# Reading a three-helix minibinder against a bulb-type lectin domain protein

The target is a bulb-type lectin domain-containing protein from Streptomyces.

Target sequence: MTIVKKTLRRTAGAVAAGLLALAGTLAGSGTAQAAYDGGTHTLWGDEPLYPGWHVSTDYARLIMQGDGNLVFYRTMNAGDWSRATPMWASNTVGCGAKAVMKNDGRLVVYAADGVRECSSRGWYKGGSAYACLQVTNEQGLSIWYTNRQCGTFSGMTARSFTQTSRDIIQSDLY

Starting binder sequence: MTVEEIIFKILSKLGSDGYIVAFKVKKKGLEKKYKKPLKKLKKLYKQAKEEEDLEEIVKLAEEHNKIVEKILKELQ

Every structure and every verdict on binding below was computed; nothing here has been measured in a laboratory.

## Helix 2 beside Tyr174

Here's the takeaway for the first substitution, Leu41 to Ile: predicted binding held steady. Position 41 is on the binder's second helix, close to the target's Tyr174, which lies in a loop. In the starting design, Leu41 made only light contact with that tyrosine. Ile41 sat more firmly against it, and the modelled pose shifted a little. Leucine and isoleucine are both greasy and nearly the same size, so the swap probably offered the target little that was new. The starting design remained the template.

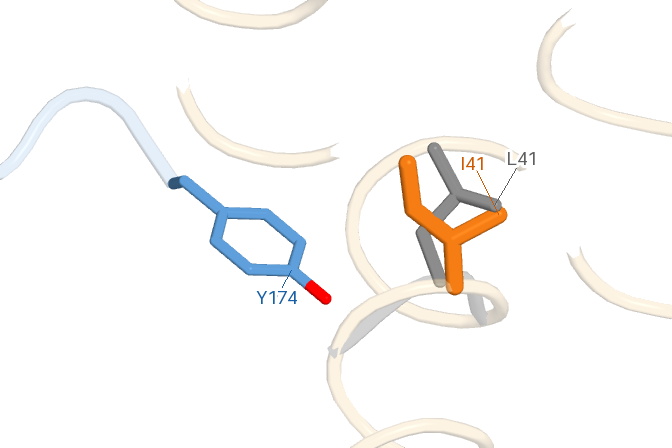
Leu41 to Ile beside the target's Tyr174, with the old side chain in gray, the new one in orange and the target residue in blue; the old binder is laid onto the new pose. In every panel, a dashed line is a polar contact in that particular model; some don't hold up in repeat predictions, and the text doesn't count them.

## Helix 1 along Tyr59 and Gly38

The next round changed one residue in the middle of helix 1: Ser16 to Trp. The predicted outcome for binding was a decline, and a large one. Ser16 is a small polar residue. In the template it rested against the target's Tyr59, and its side chain hydrogen-bonded to the backbone of Thr75. With Trp16 in its place, the model could not settle on a reliable way for the two proteins to sit together, so there are no trustworthy new contacts to describe. A likely reason is size: tryptophan is far bulkier than serine, and this spot lies close against the target. The template was unchanged.

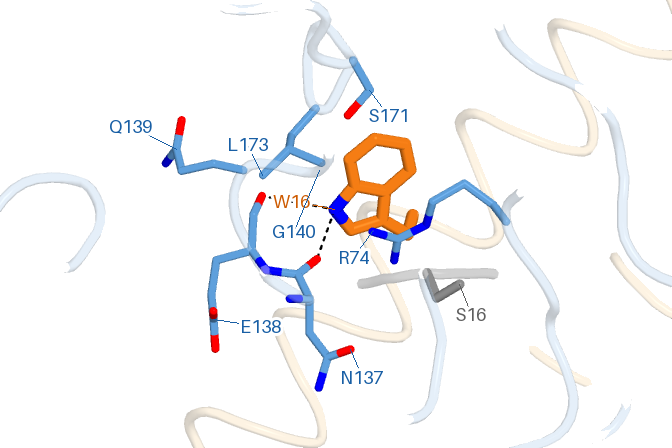
Ser16 to Trp, shown with the target's Arg74, Asn137, Glu138, Gln139, Gly140, Ser171 and Leu173.

Carrying Phe8 to Ile, the binder formed a predicted interaction with the target that matched the template's. Phe8 is near the start of helix 1, where its ring lay against Gly38 in a target loop. Ile8 made no lasting contact with the target, and the pose shifted. Losing a contact without losing predicted strength suggests that the ring's touch on Gly38 contributed little. The substitution was not carried forward.

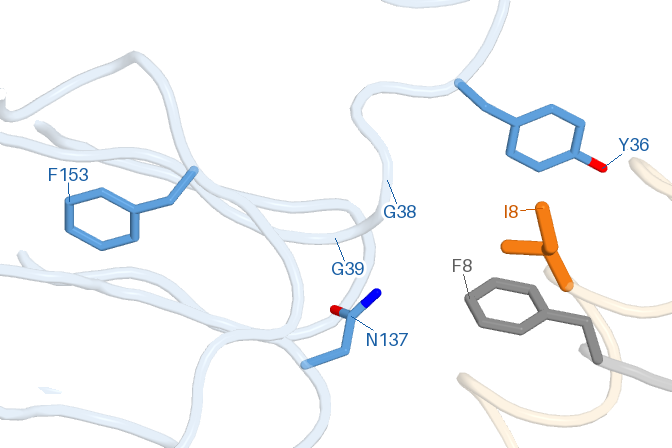
Phe8 to Ile, shown with the target's Tyr36, Gly38, Gly39, Asn137 and Phe153.

## Helix 1 from Arg74 to Met87

Against the target, the Tyr19 to His variant was predicted to perform better than the template. Tyr19 sits further along helix 1, in one of the busiest parts of the interface. It packed against the target's Arg74, Ser171, Leu173 and Tyr174, and its side chain hydrogen-bonded to the backbone of Glu138. His19 kept that hydrogen bond and added a second, to the backbone of Asp172. It still lay against Arg74, Ser171 and Tyr174, and it now touched Asp172 in place of Leu173. The gain may come from histidine's polar ring, which suits a loop rich in polar groups while still offering a flat face for packing. This variant became the new template, so every later round starts with His19.

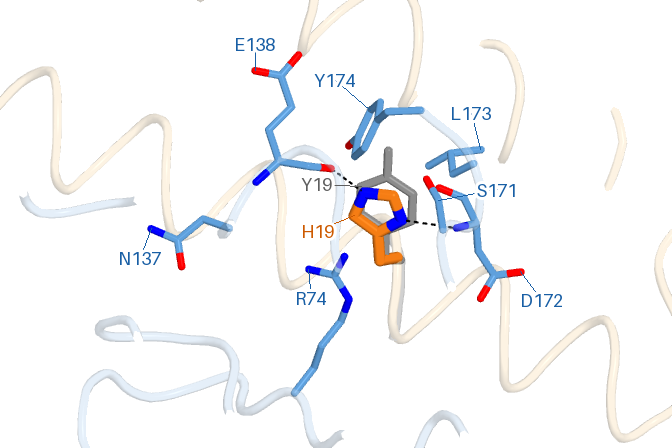
Tyr19 to His, shown with the target's Arg74, Asn137, Glu138, Ser171, Asp172, Leu173 and Tyr174.

As far as predicted binding goes, Phe23 to Leu was detrimental. Position 23 is about one turn of helix beyond His19 and faces a target strand. Phe23 packed on both Thr85 and Met87, whereas Leu23 reached only Met87. Elsewhere, the binder's Lys9 gained a salt bridge with the target's Asp58, and its Ile20 gained packing on Thr85, yet the overall prediction still fell. Leucine is smaller than phenylalanine and has no aromatic ring, so poorer coverage of the strand is a reasonable inference. The template kept Phe23.

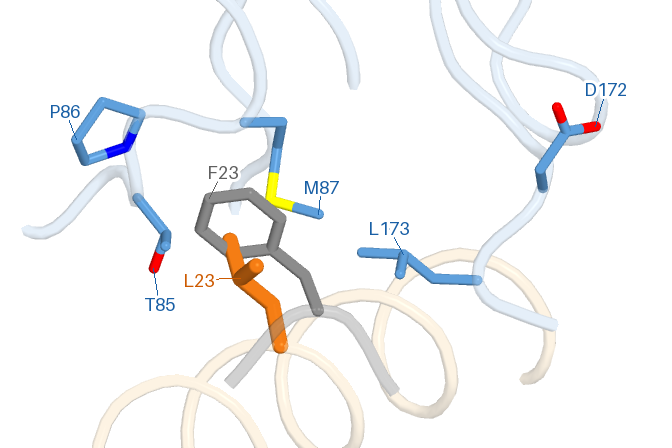
Phe23 to Leu, shown with the target's Thr85, Pro86, Met87, Asp172 and Leu173.

## Around Glu138, Asp172 and Arg74

For Tyr45 to Phe, the takeaway was that predicted binding held steady. Tyr45 is on helix 2, where it packed on the target's Glu138 and Tyr174. Phe45 packed on the same two residues. The two side chains differ only by a hydroxyl group, and no hydrogen bond from that hydroxyl was modelled in this template, which may be why removing it cost nothing. Small gains appeared elsewhere: Phe8 touched the target's Tyr36, and Lys9 paired with Asp58. The template kept Tyr45.

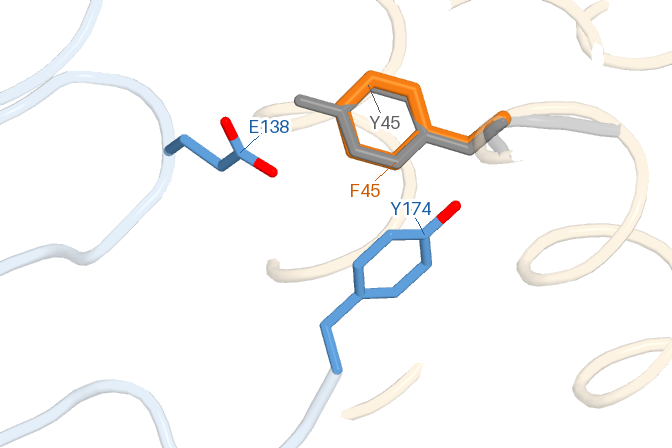
Tyr45 to Phe, shown with the target's Glu138 and Tyr174; the old binder is laid onto the new pose.

The following round returned to position 23 with a different residue: Phe23 to His. The predicted outcome for binding was an improvement. Phe23 had been packing on Thr85 and Met87. His23 gave up Thr85 but kept Met87, and it also lay against Asp172. Its side chain formed hydrogen bonds to Asp172 and to the backbone of Pro86. One contact was lost elsewhere, a hydrogen bond between the binder's His64 and the target's Tyr174. Histidine can bond with polar groups where phenylalanine cannot, and that is the likeliest source of the gain. His23 joined His19 in the template.

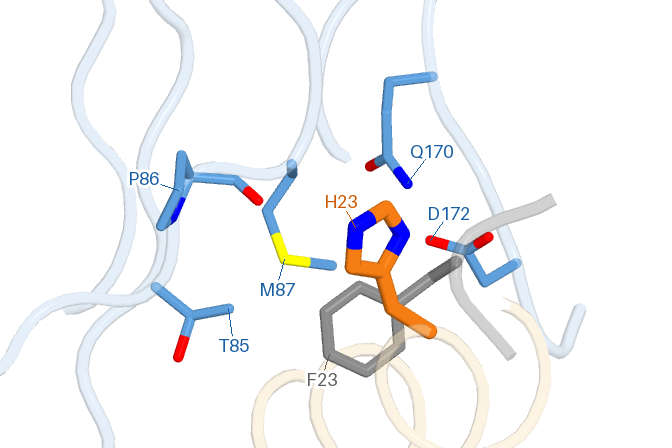
Phe23 to His, shown with the target's Thr85, Pro86, Met87, Gln170 and Asp172.

Carrying Ser16 to Trp, now tried alongside both histidines, the binder formed a predicted interaction much weaker than the template's. In this template, Ser16 packed on Tyr59 and hydrogen-bonded to the side chain of Arg74. Trp16 lost Tyr59 and lay instead against Arg74, Gln139 and Gly140, with its side chain hydrogen-bonding to the backbone of Asn137 and Glu138. The binder as a whole settled into a different pose. So Trp16 did find partners, but apparently only by displacing the arrangement around it, which again fits a side chain too large for the site. Ser16 stayed.

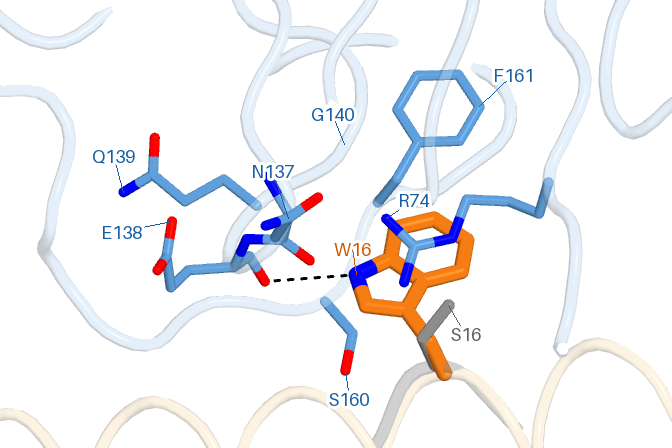
Ser16 to Trp in the updated template, shown with the target's Arg74, Asn137, Glu138, Gln139, Gly140, Ser160 and Phe161; the old binder is laid onto the new pose.

## The start of helix 1 and the Glu138 pairing

Against the target, the Glu4 to Met variant was predicted to perform worse than the template. Glu4 is at the start of helix 1, on the fringe of the interface, where it came only faintly near the target's Leu8. Met4 had no stable contact there. The pose shifted, and the binder's Leu54 lost its packing on the target's Val15. The substitution also swaps a negative charge for a greasy side chain, but these sparse contacts do not really explain the decline. Glu4 was retained.

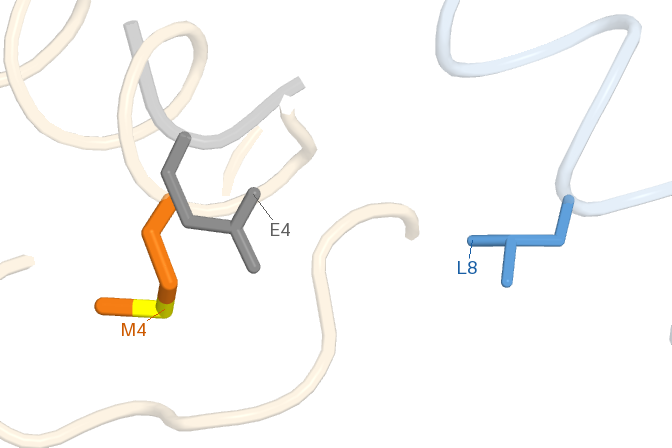
Glu4 to Met, shown with the target's Leu8.

As far as predicted binding goes, Lys49 to Ile was strongly detrimental. Lys49 is on helix 2, and its positive charge formed a salt bridge with the target's negatively charged Glu138. Isoleucine has no charge and cannot form that pairing. The model gave no dependable placement for this variant, so its new contacts cannot be read. Loss of the charge pairing is the plainest inference. The template kept Lys49.

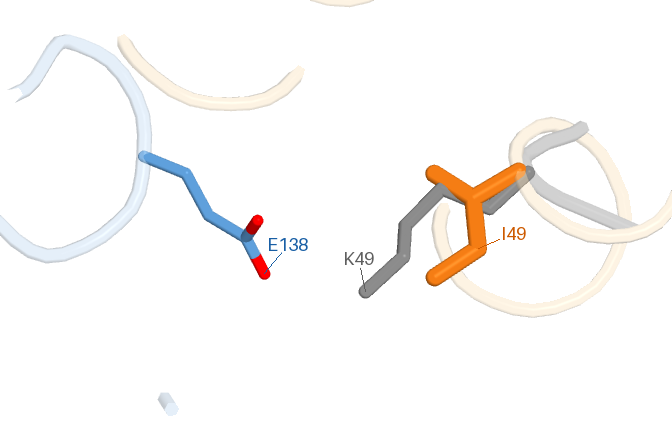
Lys49 to Ile, shown with the target's Glu138; the variant is laid onto the earlier design's pose.

## Position 23, beside Pro86 and Met87

For His23 to Met, the takeaway was that predicted binding deteriorated. Met23 still packed on Met87, but the contact with Asp172 and both hydrogen bonds made by His23 were gone. The binder made up some of the ground: its Leu14 backbone bonded to Tyr174, and the Lys27 side chain bonded to the backbone of Pro86. It also lost packing by Lys24 on Thr85 and by Leu54 on Val15. Methionine is flexible and greasy, but it could not replace the polar contacts, which probably accounts for the drop. His23 remained.

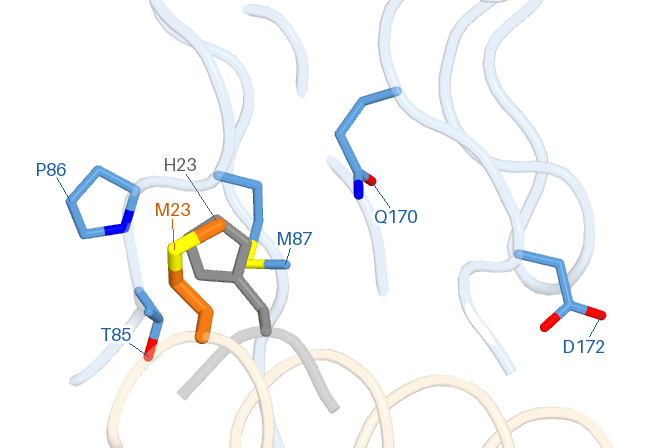
His23 to Met, shown with the target's Thr85, Pro86, Met87, Gln170 and Asp172.

The same position was then given a branched side chain: His23 to Ile. The predicted outcome for binding was a steep decline. Like methionine, Ile23 kept only the packing on Met87. This time His19 also lost its hydrogen bond to the backbone of Glu138, and the Lys24 and Leu54 contacts disappeared as before. New contacts from Phe8 to Met156, and from Leu41 and His64 to Tyr174, did not rescue the prediction. The loss of polar contacts again seems the best explanation, and the template did not change.

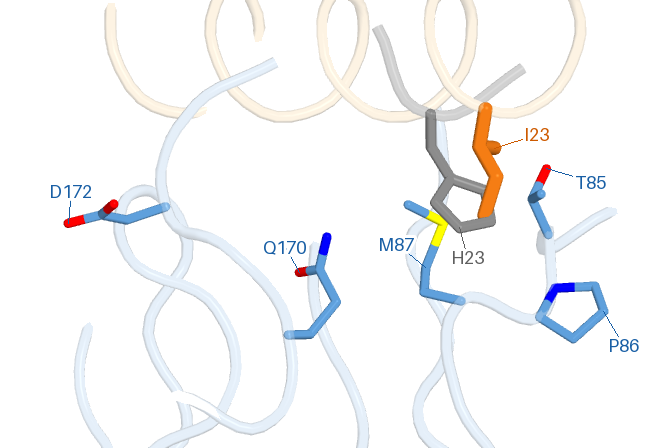
His23 to Ile, shown with the target's Thr85, Pro86, Met87, Gln170 and Asp172.

## Helix 1 at Tyr59, the N-terminus and helix 2

Carrying Lys13 to Arg, the binder formed a predicted interaction much weaker than the template's. Lys13 packed on Tyr59, and its side chain hydrogen-bonded to the backbone of Met76. Arg13 kept both contacts and added packing on Met76, so its own contacts give no reason for the fall. The losses were elsewhere: Phe8 from Gly39, Lys24 from Thr85 and Leu54 from Val15. Both residues are positively charged, so charge alone is not the answer; arginine's larger head group may have fitted less well. Lys13 stayed.

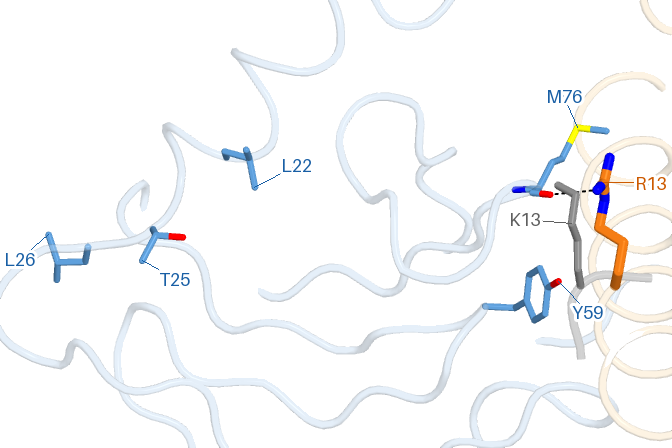
Lys13 to Arg, shown with the target's Leu22, Thr25, Leu26, Tyr59 and Met76.

Against the target, the Thr2 to Ser variant was predicted to perform better than the template. Thr2 lies in the loose segment ahead of helix 1, where it only grazed the target's Arg10. Ser2 made no steady contact at all, and the pose shifted slightly. Nothing in the contacts explains the gain. Ser2 was carried forward all the same.

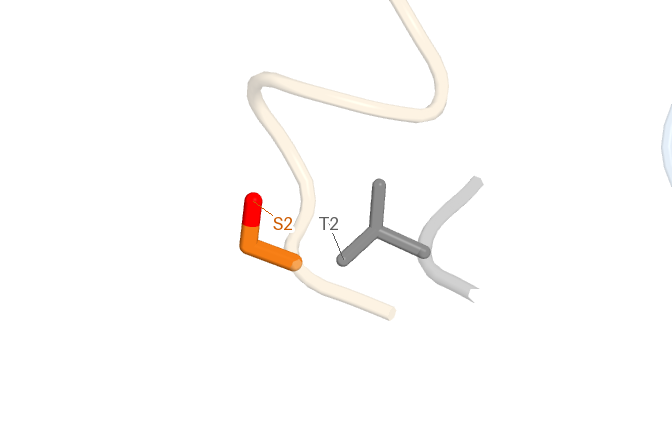
Thr2 to Ser, with no target residue close enough to be drawn.

As far as predicted binding goes, Tyr45 to Trp was severely detrimental. In the current template, Tyr45 packed on Glu138 and Tyr174 and also hydrogen-bonded to Glu138. Trp45 kept the packing but lost that bond. Around it, Ser16 lost its bond to Arg74, and His19 lost its bonds to the backbone of Asp172 and Leu173. Since phenylalanine, which also lacks the hydroxyl, had been tolerated here in an earlier template, tryptophan's extra bulk is the more likely problem. Tyr45 was kept.

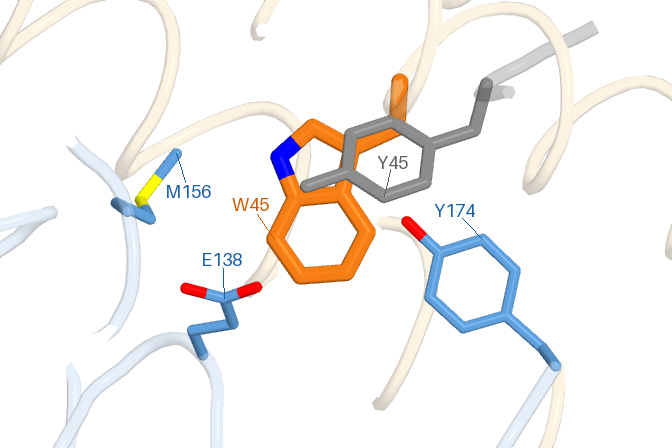
Tyr45 to Trp, shown with the target's Glu138, Met156 and Tyr174.

## The finished design

The best design overall was therefore the one carrying Tyr19 to His, Phe23 to His and Thr2 to Ser. It was predicted to bind far better than the starting design.

Final binder sequence: MSVEEIIFKILSKLGSDGHIVAHKVKKKGLEKKYKKPLKKLKKLYKQAKEEEDLEEIVKLAEEHNKIVEKILKELQ

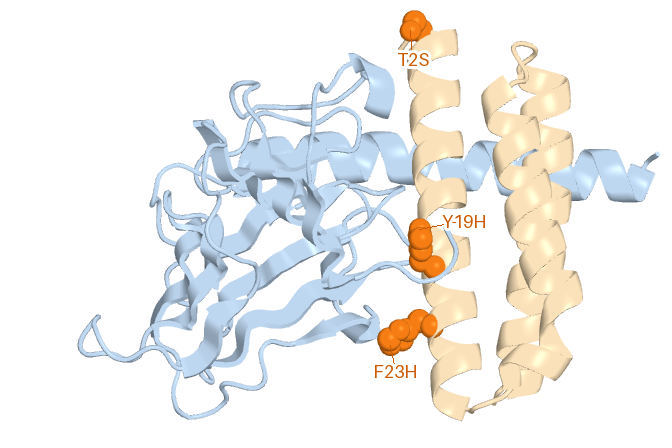
The whole final complex, with the target in pale blue, the binder in pale orange and the side chains that differ from the start as orange spheres.

## What this target wants from a binder

The predictions favor a first helix that does most of the work, with polar side chains placed among the target's loops. Histidine was preferred to tyrosine at position 19, near Arg74, Glu138 and Asp172. It was also preferred at position 23, where it could bond with Asp172 and the backbone of Pro86. Purely greasy residues did worse there: leucine fell short of phenylalanine, and methionine and isoleucine fell short of histidine.

Position 16 calls for something small and polar such as serine, since tryptophan was heavily penalized in two different templates. Position 13 favors lysine over arginine, though the contacts do not show why. On helix 2, position 49 favors a positive charge facing Glu138. Position 45 accepts tyrosine or phenylalanine, but not the bulkier tryptophan.

Positions 8 and 41 look more forgiving, at least for the single swap tried at each. The effects at positions 2 and 4 are reminders that residues on the fringe can shift a prediction without an obvious contact to explain it. Other modelled contacts, such as Lys9 with Asp58 and Ser12 with Asn137, were never tested by substitution, so their importance remains open.